The starting design was an 84-residue minibinder that laid its β-sheet against a YkgJ family cysteine cluster protein from Hyphomicrobiales. All structures here, and all gains and losses in binding, were computed rather than measured.

The target: MAERSCGGCTMCCKVLGIVELDKPAARWCPHCDIGRACRIYEDRPGECRTFHCIWLLRESFGPEWRPDRSKFVMYGSTDKAAFVINVDPTAPDAWRRKPFYENFKQWAVGAVRDHTQLIVMVGDRATVILPDRDVPLGPVAPGDRIVSRRVTVDGKERIEPRVDRAAE

The starting binder: RKYKLKDNIGDYDYSIDITDKLKDLSRGLYTVTYTAINKKTGSSVTGTFDIYVNYYNDNDGFFIFFFVEDDDERFFFFVEVKKQ

The two are predicted to dock like this:
């Protein structure tokens, strides 16, 4: 089994917020040699050590899915209880391009079946991806939660995502 | 017939029934590739196995992702199902 490498991709060093470093989301980490590597890779904080990029873990995602080319990083997020597509805000519509968007809509079918969420983040703004629609939720602050409920609208079941705001 | 992900991450053994997540597949032989990640520690395991599925639906593959909480541990699973 060949082990895939980042190959110069450093996008996670931009899109991820790292509390241990006081690094806000969507801003380049000061330890990042952009387009080359993390300068402190062997001494990364716990948040970075426990992070897994799905592209890196799955060679079935071709090179067009590498985050510095696709402009988004894919990962499971405990904070959001969701699979997250975290987009570089300088390319806010990148996730809508072929073949990405069509794949995300297919994954959303499975997410609904399996009672999980597929969420696109562009900076601090969230959109929940559902098979039949994309639901923009606006800003989501640290500590906020995105929850969905199943409701009846005109006799049909509909998933209604919303933001549960953290106490101030 | 039941289909399960069975493996371990460190000292944590798991056996997770994924049968209901496979019901939309067409009949055939599939390769299942899974990755389980302990979100607390960052430890991960990847494995692969083959299954035969005797359903009558239209999909020849897809990705499955979900979280599992057990005690104080939280795991993320990413599973690729691909027809041979």
């Amino acid at each position: 089994m060949a082990e895939r490498s980042c190959g110069g991709c450093t996008m996670c060093c931009k899109v991820l917020g790292i509390v241990e470093l006081d690094k806000p989301a969507a801003r380049w980490c000061p330890h990042c040699d952009i387009g080359r590597a993390c300068r402190i890779y062997e001494d990364r904080p716990g948040e970075c050590r426990t992070f897994h990029c799905i592209w890196l873990l799955r060679e079935s995602f071709g090179p067009e899915w590498r985050p510095d080319r696709s402009k988004f990083v894919m990962y499971g997020s405990t904070d959001k209880a969701a699979f997250v597509i975290n987009v570089d805000p300088t390319a806010p519509d990148a996730w809508r391009r072929k073949p990405f968007y069509e794949n995300f809509k297919q994954w959303a079918v499975g997410a609904v079946r399996d009672h999980t969420q597929l969420i696109v983040m562009v900076g601090d703004r969230a959109t929940v991806i559902l098979p039949d629609r994309d639901v923009p939720l606006g800003p989501v602050a640290p500590g906020d939660r995105i929850v969905s409920r199943r409701v009846t609208v005109d006799g049909k079941e509909r998933i209604e995502p919303r933001v549960d705001r953290a106490a101030e | 017939r039941k289909y399960k992900l069975k493996d371990n991450i460190g000292d944590y053994d798991y056996s997770i029934d994924i049968t209901d997540k496979l019901k939309d597949l067409s009949r055939g032989l599939y390769t299942v590739t899974y990755t389980a990640i302990n979100k607390k520690t960052g430890s991960s395991v990847t494995g692969t196995f083959d299954i035969y599925v005797n359903y009558y639906n239209d999909n020849d593959g897809f990705f499955i992702f979900f979280f599992v909480e057990d005690d104080d541990e939280r795991f993320f699973f990413f599973v690729e199902v691909k027809k041979q």

Phenylalanines on the binder's fifth and sixth strands formed the centre of the interface. Phe63 lay against target Phe61 and Trp107, Phe65, Phe76 and Phe78 gathered around target Phe83, and Phe67 covered part of the target stretch from Gly76 to Ala82. At the rim, binder Lys21 and Asp24 formed salt bridges with target Asp114 and Arg113, and binder Glu80 hydrogen-bonded to target Ser60.

With Lys21Gly and Glu80Asp, recognition of the target was predicted to deteriorate sharply. Glycine gave up the salt bridge to target Asp114, and the one from binder Asp24 to target Arg113 went too. The shorter Asp80 still reached target Ser60, so I suspect the lost charge pairs, or a helix loosened by glycine. The starting design remained the current lead.

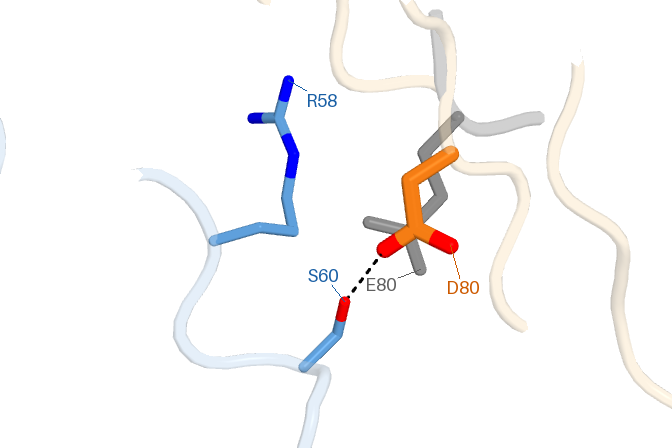
Glu80Asp, with the old side chain gray, the new one orange, and target Arg58 and Ser60 blue. Here and below, any dashes link polar atoms that lie close in one sampled model; the text goes by what most predictions agree on, which may be fewer bonds.

The Lys40Arg and Ser44Lys mutant, set against the current lead, was a stronger predicted binder. Position 40 only grazed target Thr50 either way. Ser44 had just brushed target His52, whereas lysine lay along both His52 and Leu57. Its longer aliphatic stem plausibly covered enough surface to outweigh losing binder Asp24's salt bridge. Both edits were carried forward.

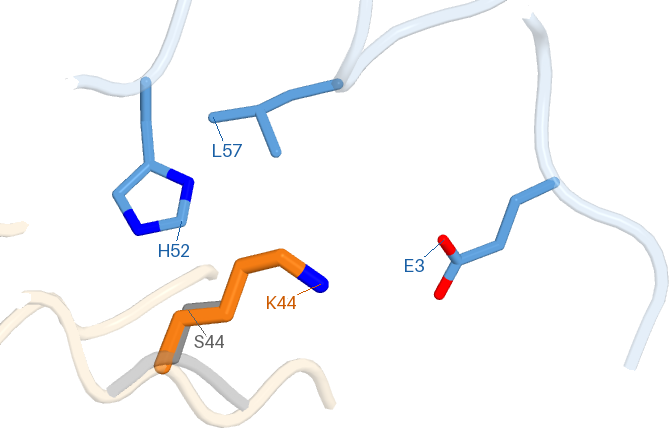
Ser44Lys beside target His52 and Leu57.

When the binder underwent Phe67Trp and Phe76Gln, its complex was expected to form far less readily, and it could not be placed reliably. Phe67 had fitted against small target residues, Gly76, Ser77, Ala81 and Ala82, where tryptophan may have been too bulky. Glutamine meanwhile put a polar amide where a ring had met target Gly76 and Phe83.

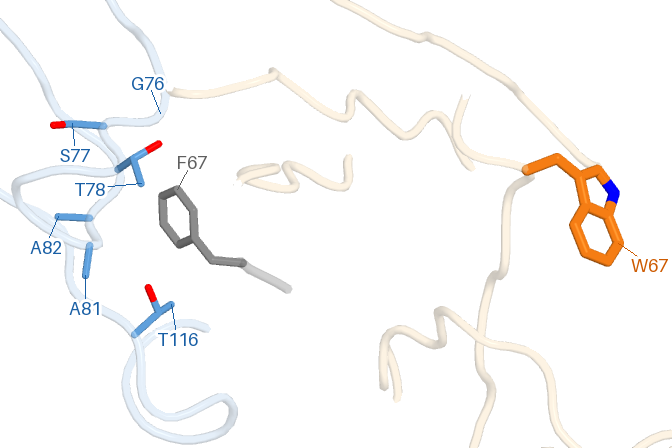
Phe67Trp laid onto the earlier pose, near target Gly76, Ser77, Ala81 and Ala82.

Next came Ile64Asp with Phe76Ser: a large predicted regression from the current lead, with no dependable binding geometry. Serine was too small to replace the ring against target Gly76 and Phe83. Ile64 had only skimmed target Arg113 and Asp114, but aspartate suits β-strands poorly and may have unsettled the binder's sheet.

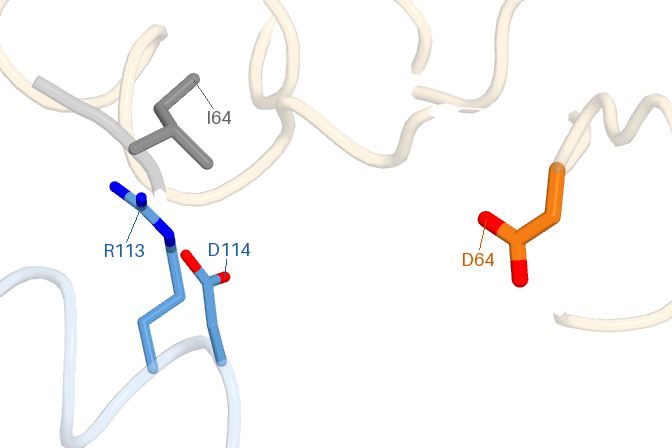
Ile64Asp laid onto the earlier pose, near target Arg113 and Asp114.

After Gly42Glu and Phe78Tyr, the binder was predicted to bind much more loosely, and its position became uncertain. Gly42 had made a backbone hydrogen bond to target His52, while Phe78 had nestled among target Ile54, Arg58, Phe61 and Phe83. A hydroxyl could be costly in that largely nonpolar site, and glutamate might have strained a backbone suited to glycine.

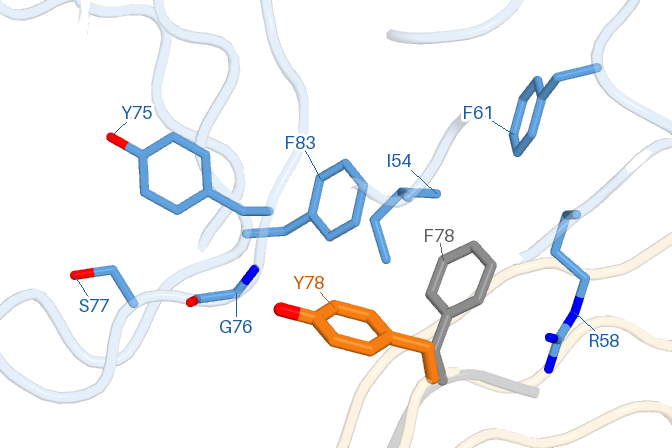
Phe78Tyr laid onto the earlier pose, among target Ile54, Arg58, Phe61 and Phe83.

With Asp20His and Ile64Met, modelled recognition deteriorated. Both original residues had lightly touched target Arg113, and neither replacement kept that contact. Binder Lys21 also lost a backbone hydrogen bond to that arginine, although binder Asp24 regained its salt bridge. Removing a negative charge near the arginine may have contributed.

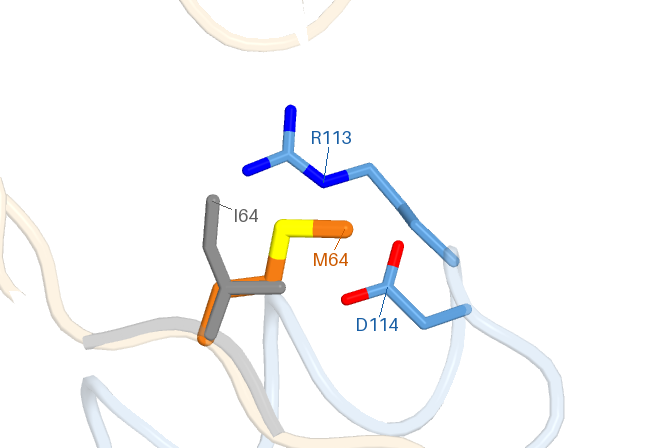
Ile64Met beside target Arg113 and Asp114.

The Asn59Ser and Phe65Trp mutant was computed to be a stronger binder than the current lead. Position 59 had no lasting contact with the target before or after. Phe65 had met target Phe83, Ala111 and Thr116; tryptophan kept these, reached Trp107 and Leu118, and hydrogen-bonded to Thr116 and the backbone of Gln117. A broad ring with an NH donor seemed well suited to this hydrophobic patch with a polar edge.

Elsewhere, binder Asp24 recovered its salt bridge, binder Lys21 lost its own, and binder Phe76 moved off target Phe83. This mutant became the current lead.

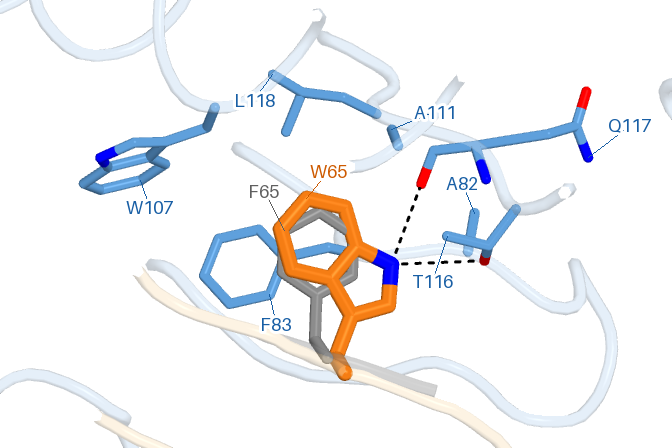
Phe65Trp among target Phe83, Trp107, Ala111, Thr116, Gln117 and Leu118.

When the binder took Thr33Gly and Thr35Lys, the complex was predicted to form far less readily. Both threonines had hydrogen-bonded to target Arg58, Thr33 through backbone. Gly33 made no steady contact, Lys35 turned to target Leu57, and binder Phe63 left target Phe61. The new contacts apparently could not replace that hold on the arginine, and glycine may also have weakened the strand.

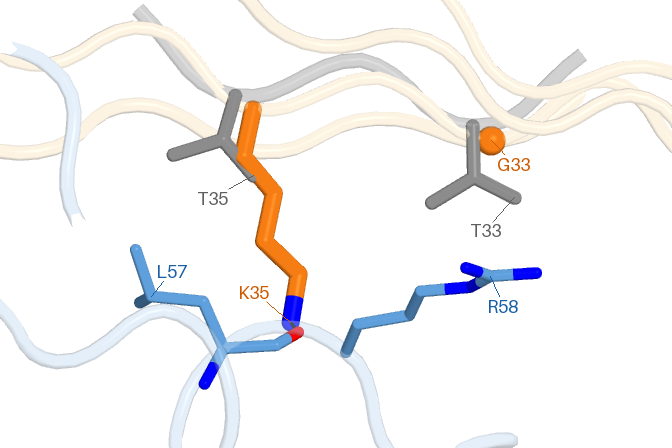
Thr35Lys and Thr33Gly beside target Leu57 and Arg58.

Then came Lys39Ser with Glu80Arg: a large computed regression. Serine traded a hydrogen bond to the backbone of target Gly76 for one to Thr78. Glu80 had formed a salt bridge with target Arg58 and a hydrogen bond with Ser60; arginine lost both and rested on target Phe61. The backbone bonds from binder Thr33 and Phe78 to Arg58 also disappeared, suggesting that a like charge disturbed the whole arrangement there.

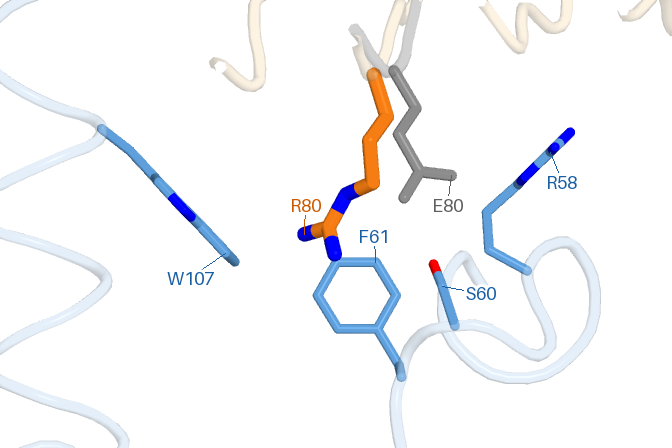
Glu80Arg near target Arg58, Ser60 and Phe61.

After Thr41Ser and Phe76Gln, the binder was expected to hold far more loosely, and no convincing complex emerged. Thr41 had merely grazed target Thr50, whereas Phe76 had rested against target Ile54 and Gly76. Exchanging that nonpolar ring for an amide seemed the likelier cause.

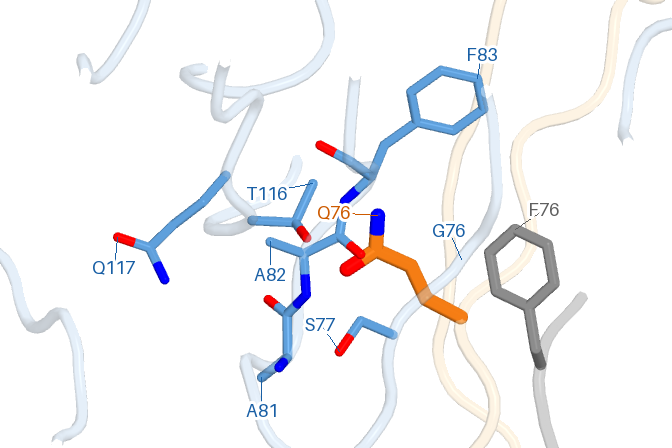
Phe76Gln laid onto the earlier pose, near target Gly76 and Phe83.

With Phe63Met and Ile64Val, predicted recognition fell steeply. Methionine still met target Phe61 and Trp107, while valine lost the faint contacts with target Arg113 and Asp114. The binder shifted, so that its Lys21 lost contacts with those last two residues and its Ile37 left target His52. A flexible methionine perhaps positioned the sheet less firmly than a flat ring.

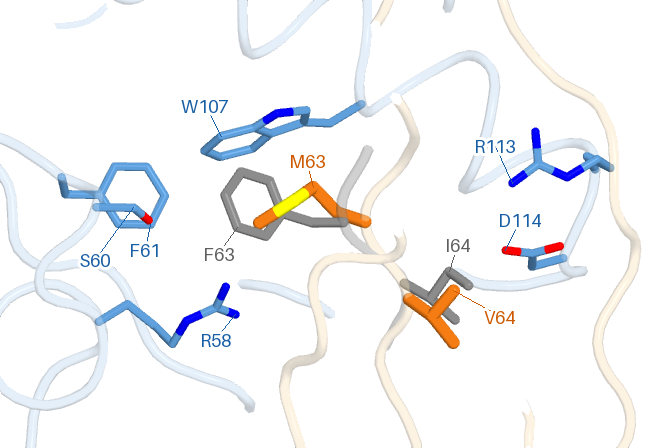
Phe63Met and Ile64Val near target Phe61, Trp107, Arg113 and Asp114.

The Gly42Pro and Ile64Leu mutant was a far weaker predicted binder than the current lead, with no trustworthy placement. Leucine was a mild change at a position that hardly reached the target. Proline restricts the backbone and lacks an amide hydrogen, so it could well have broken the bond Gly42 had made to target His52.

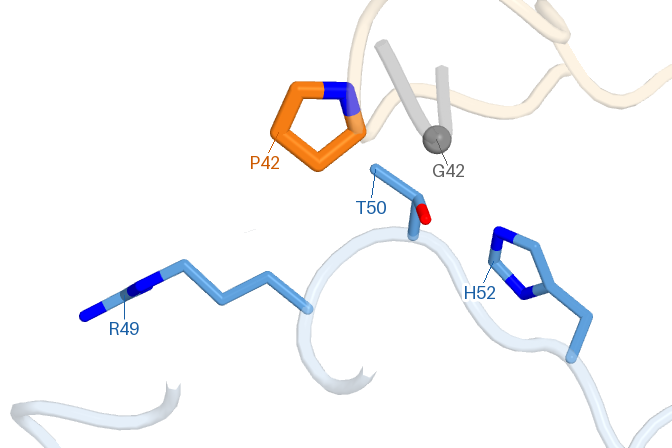
Gly42Pro laid onto the earlier pose, near target Thr50 and His52.

When the binder underwent Trp65Phe and Lys82Leu, the modelled complex formed less readily. Position 82 had no steady target contact in either form. Phenylalanine kept most of the packing but lost target Trp107 and the hydrogen bonds to Thr116 and Gln117. Binder Glu80 also lost its salt bridge, while binder Lys21 regained one. This reversal supported a role for the indole, though the second edit kept it from being a clean test.

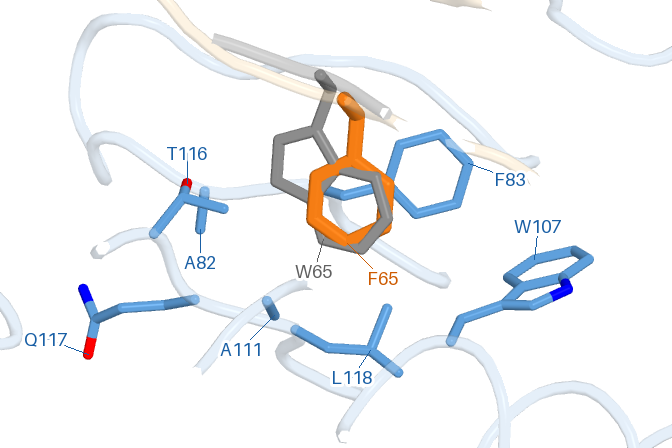
Trp65Phe among target Phe83, Trp107, Thr116 and Gln117.

Tyr34Asp with Ile37Val followed: a large predicted step back, leaving the binding mode unresolved. Valine shortened a side chain that had leaned on target His52, and Tyr34 had scarcely touched target Arg58. Those contacts hardly explained so large a loss; aspartate may have damaged the binder's own fold.

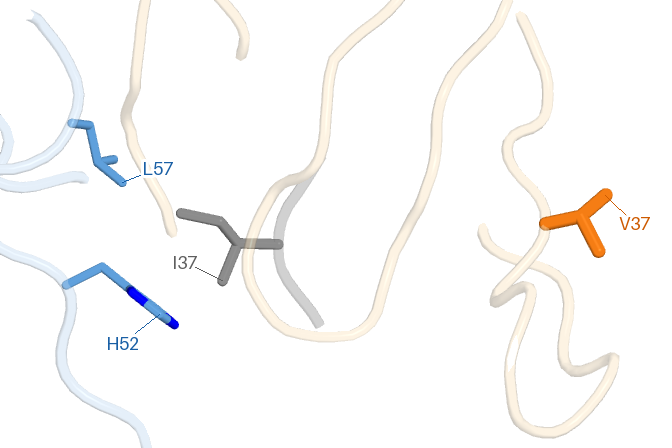
Ile37Val laid onto the earlier pose, near target His52 and Leu57.

After Arg40Leu and Phe62Tyr, the binder was predicted to bind far more loosely and had no well-defined position. Arg40 had only brushed target Thr50, while Phe62 had lain against target Arg113. The old contacts did not show why a lost charge or an added hydroxyl should cost so much.

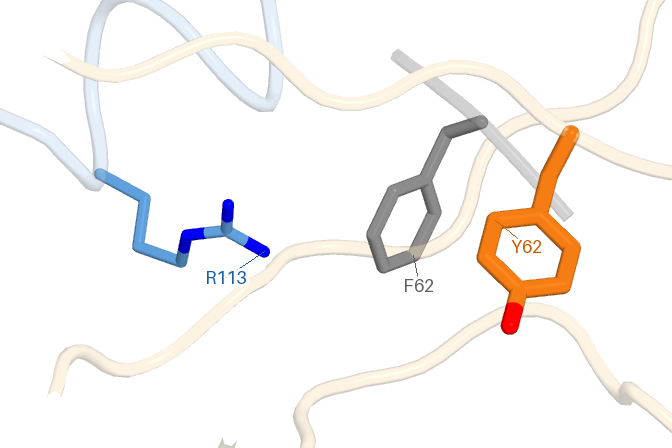
Phe62Tyr laid onto the earlier pose, beside target Arg113.

With Phe62Tyr and Phe76Met, recognition was computed to deteriorate severely, again without a reliable complex. Methionine kept position 76 nonpolar but lacked the flat face that had met target Ile54 and Gly76. The tyrosine near target Arg113 was shared with the previous mutant, so either edit could have been responsible.

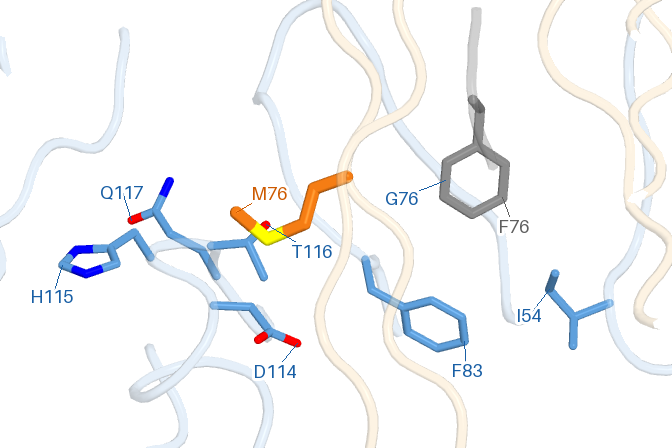
Phe76Met laid onto the earlier pose, near target Ile54, Gly76 and Phe83.

The best design overall carried Lys40Arg, Ser44Lys, Asn59Ser and Phe65Trp. It was predicted to bind far better than the starting design, and its interface was modelled with confidence.

Its sequence: RKYKLKDNIGDYDYSIDITDKLKDLSRGLYTVTYTAINKRTGSKVTGTFDIYVNYYNDSDGFFIWFFVEDDDERFFFFVEVKKQ

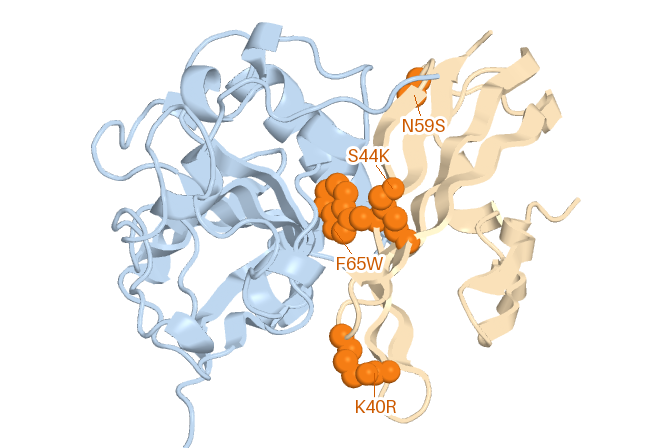
The whole final complex, target pale blue and binder pale orange, with side chains that differ from the start as orange spheres.

For this target, the predictions favored a sheet with an aromatic centre: binder Phe63 against target Phe61 and Trp107, binder Phe67 and Phe76 around target Gly76, and binder Phe78 among target Ile54, Phe61 and Phe83. At binder position 65 they preferred tryptophan, which offered both packing and hydrogen bonds. At the rim they favored binder Thr33, Thr35 and Glu80 around target Arg58, binder Gly42 and a long Lys44 by target His52, and binder Lys21, Asp24 and Phe62 by target Arg113 and Asp114.

Because the edits came in pairs, each individual preference remained an inference. With that caution, the predictions argued against replacing the ring at binder position 63 or 76, adding a hydroxyl at 62 or 78, giving up glycine at 42, putting aspartate into the strands, or bringing positive charge up to target Arg58.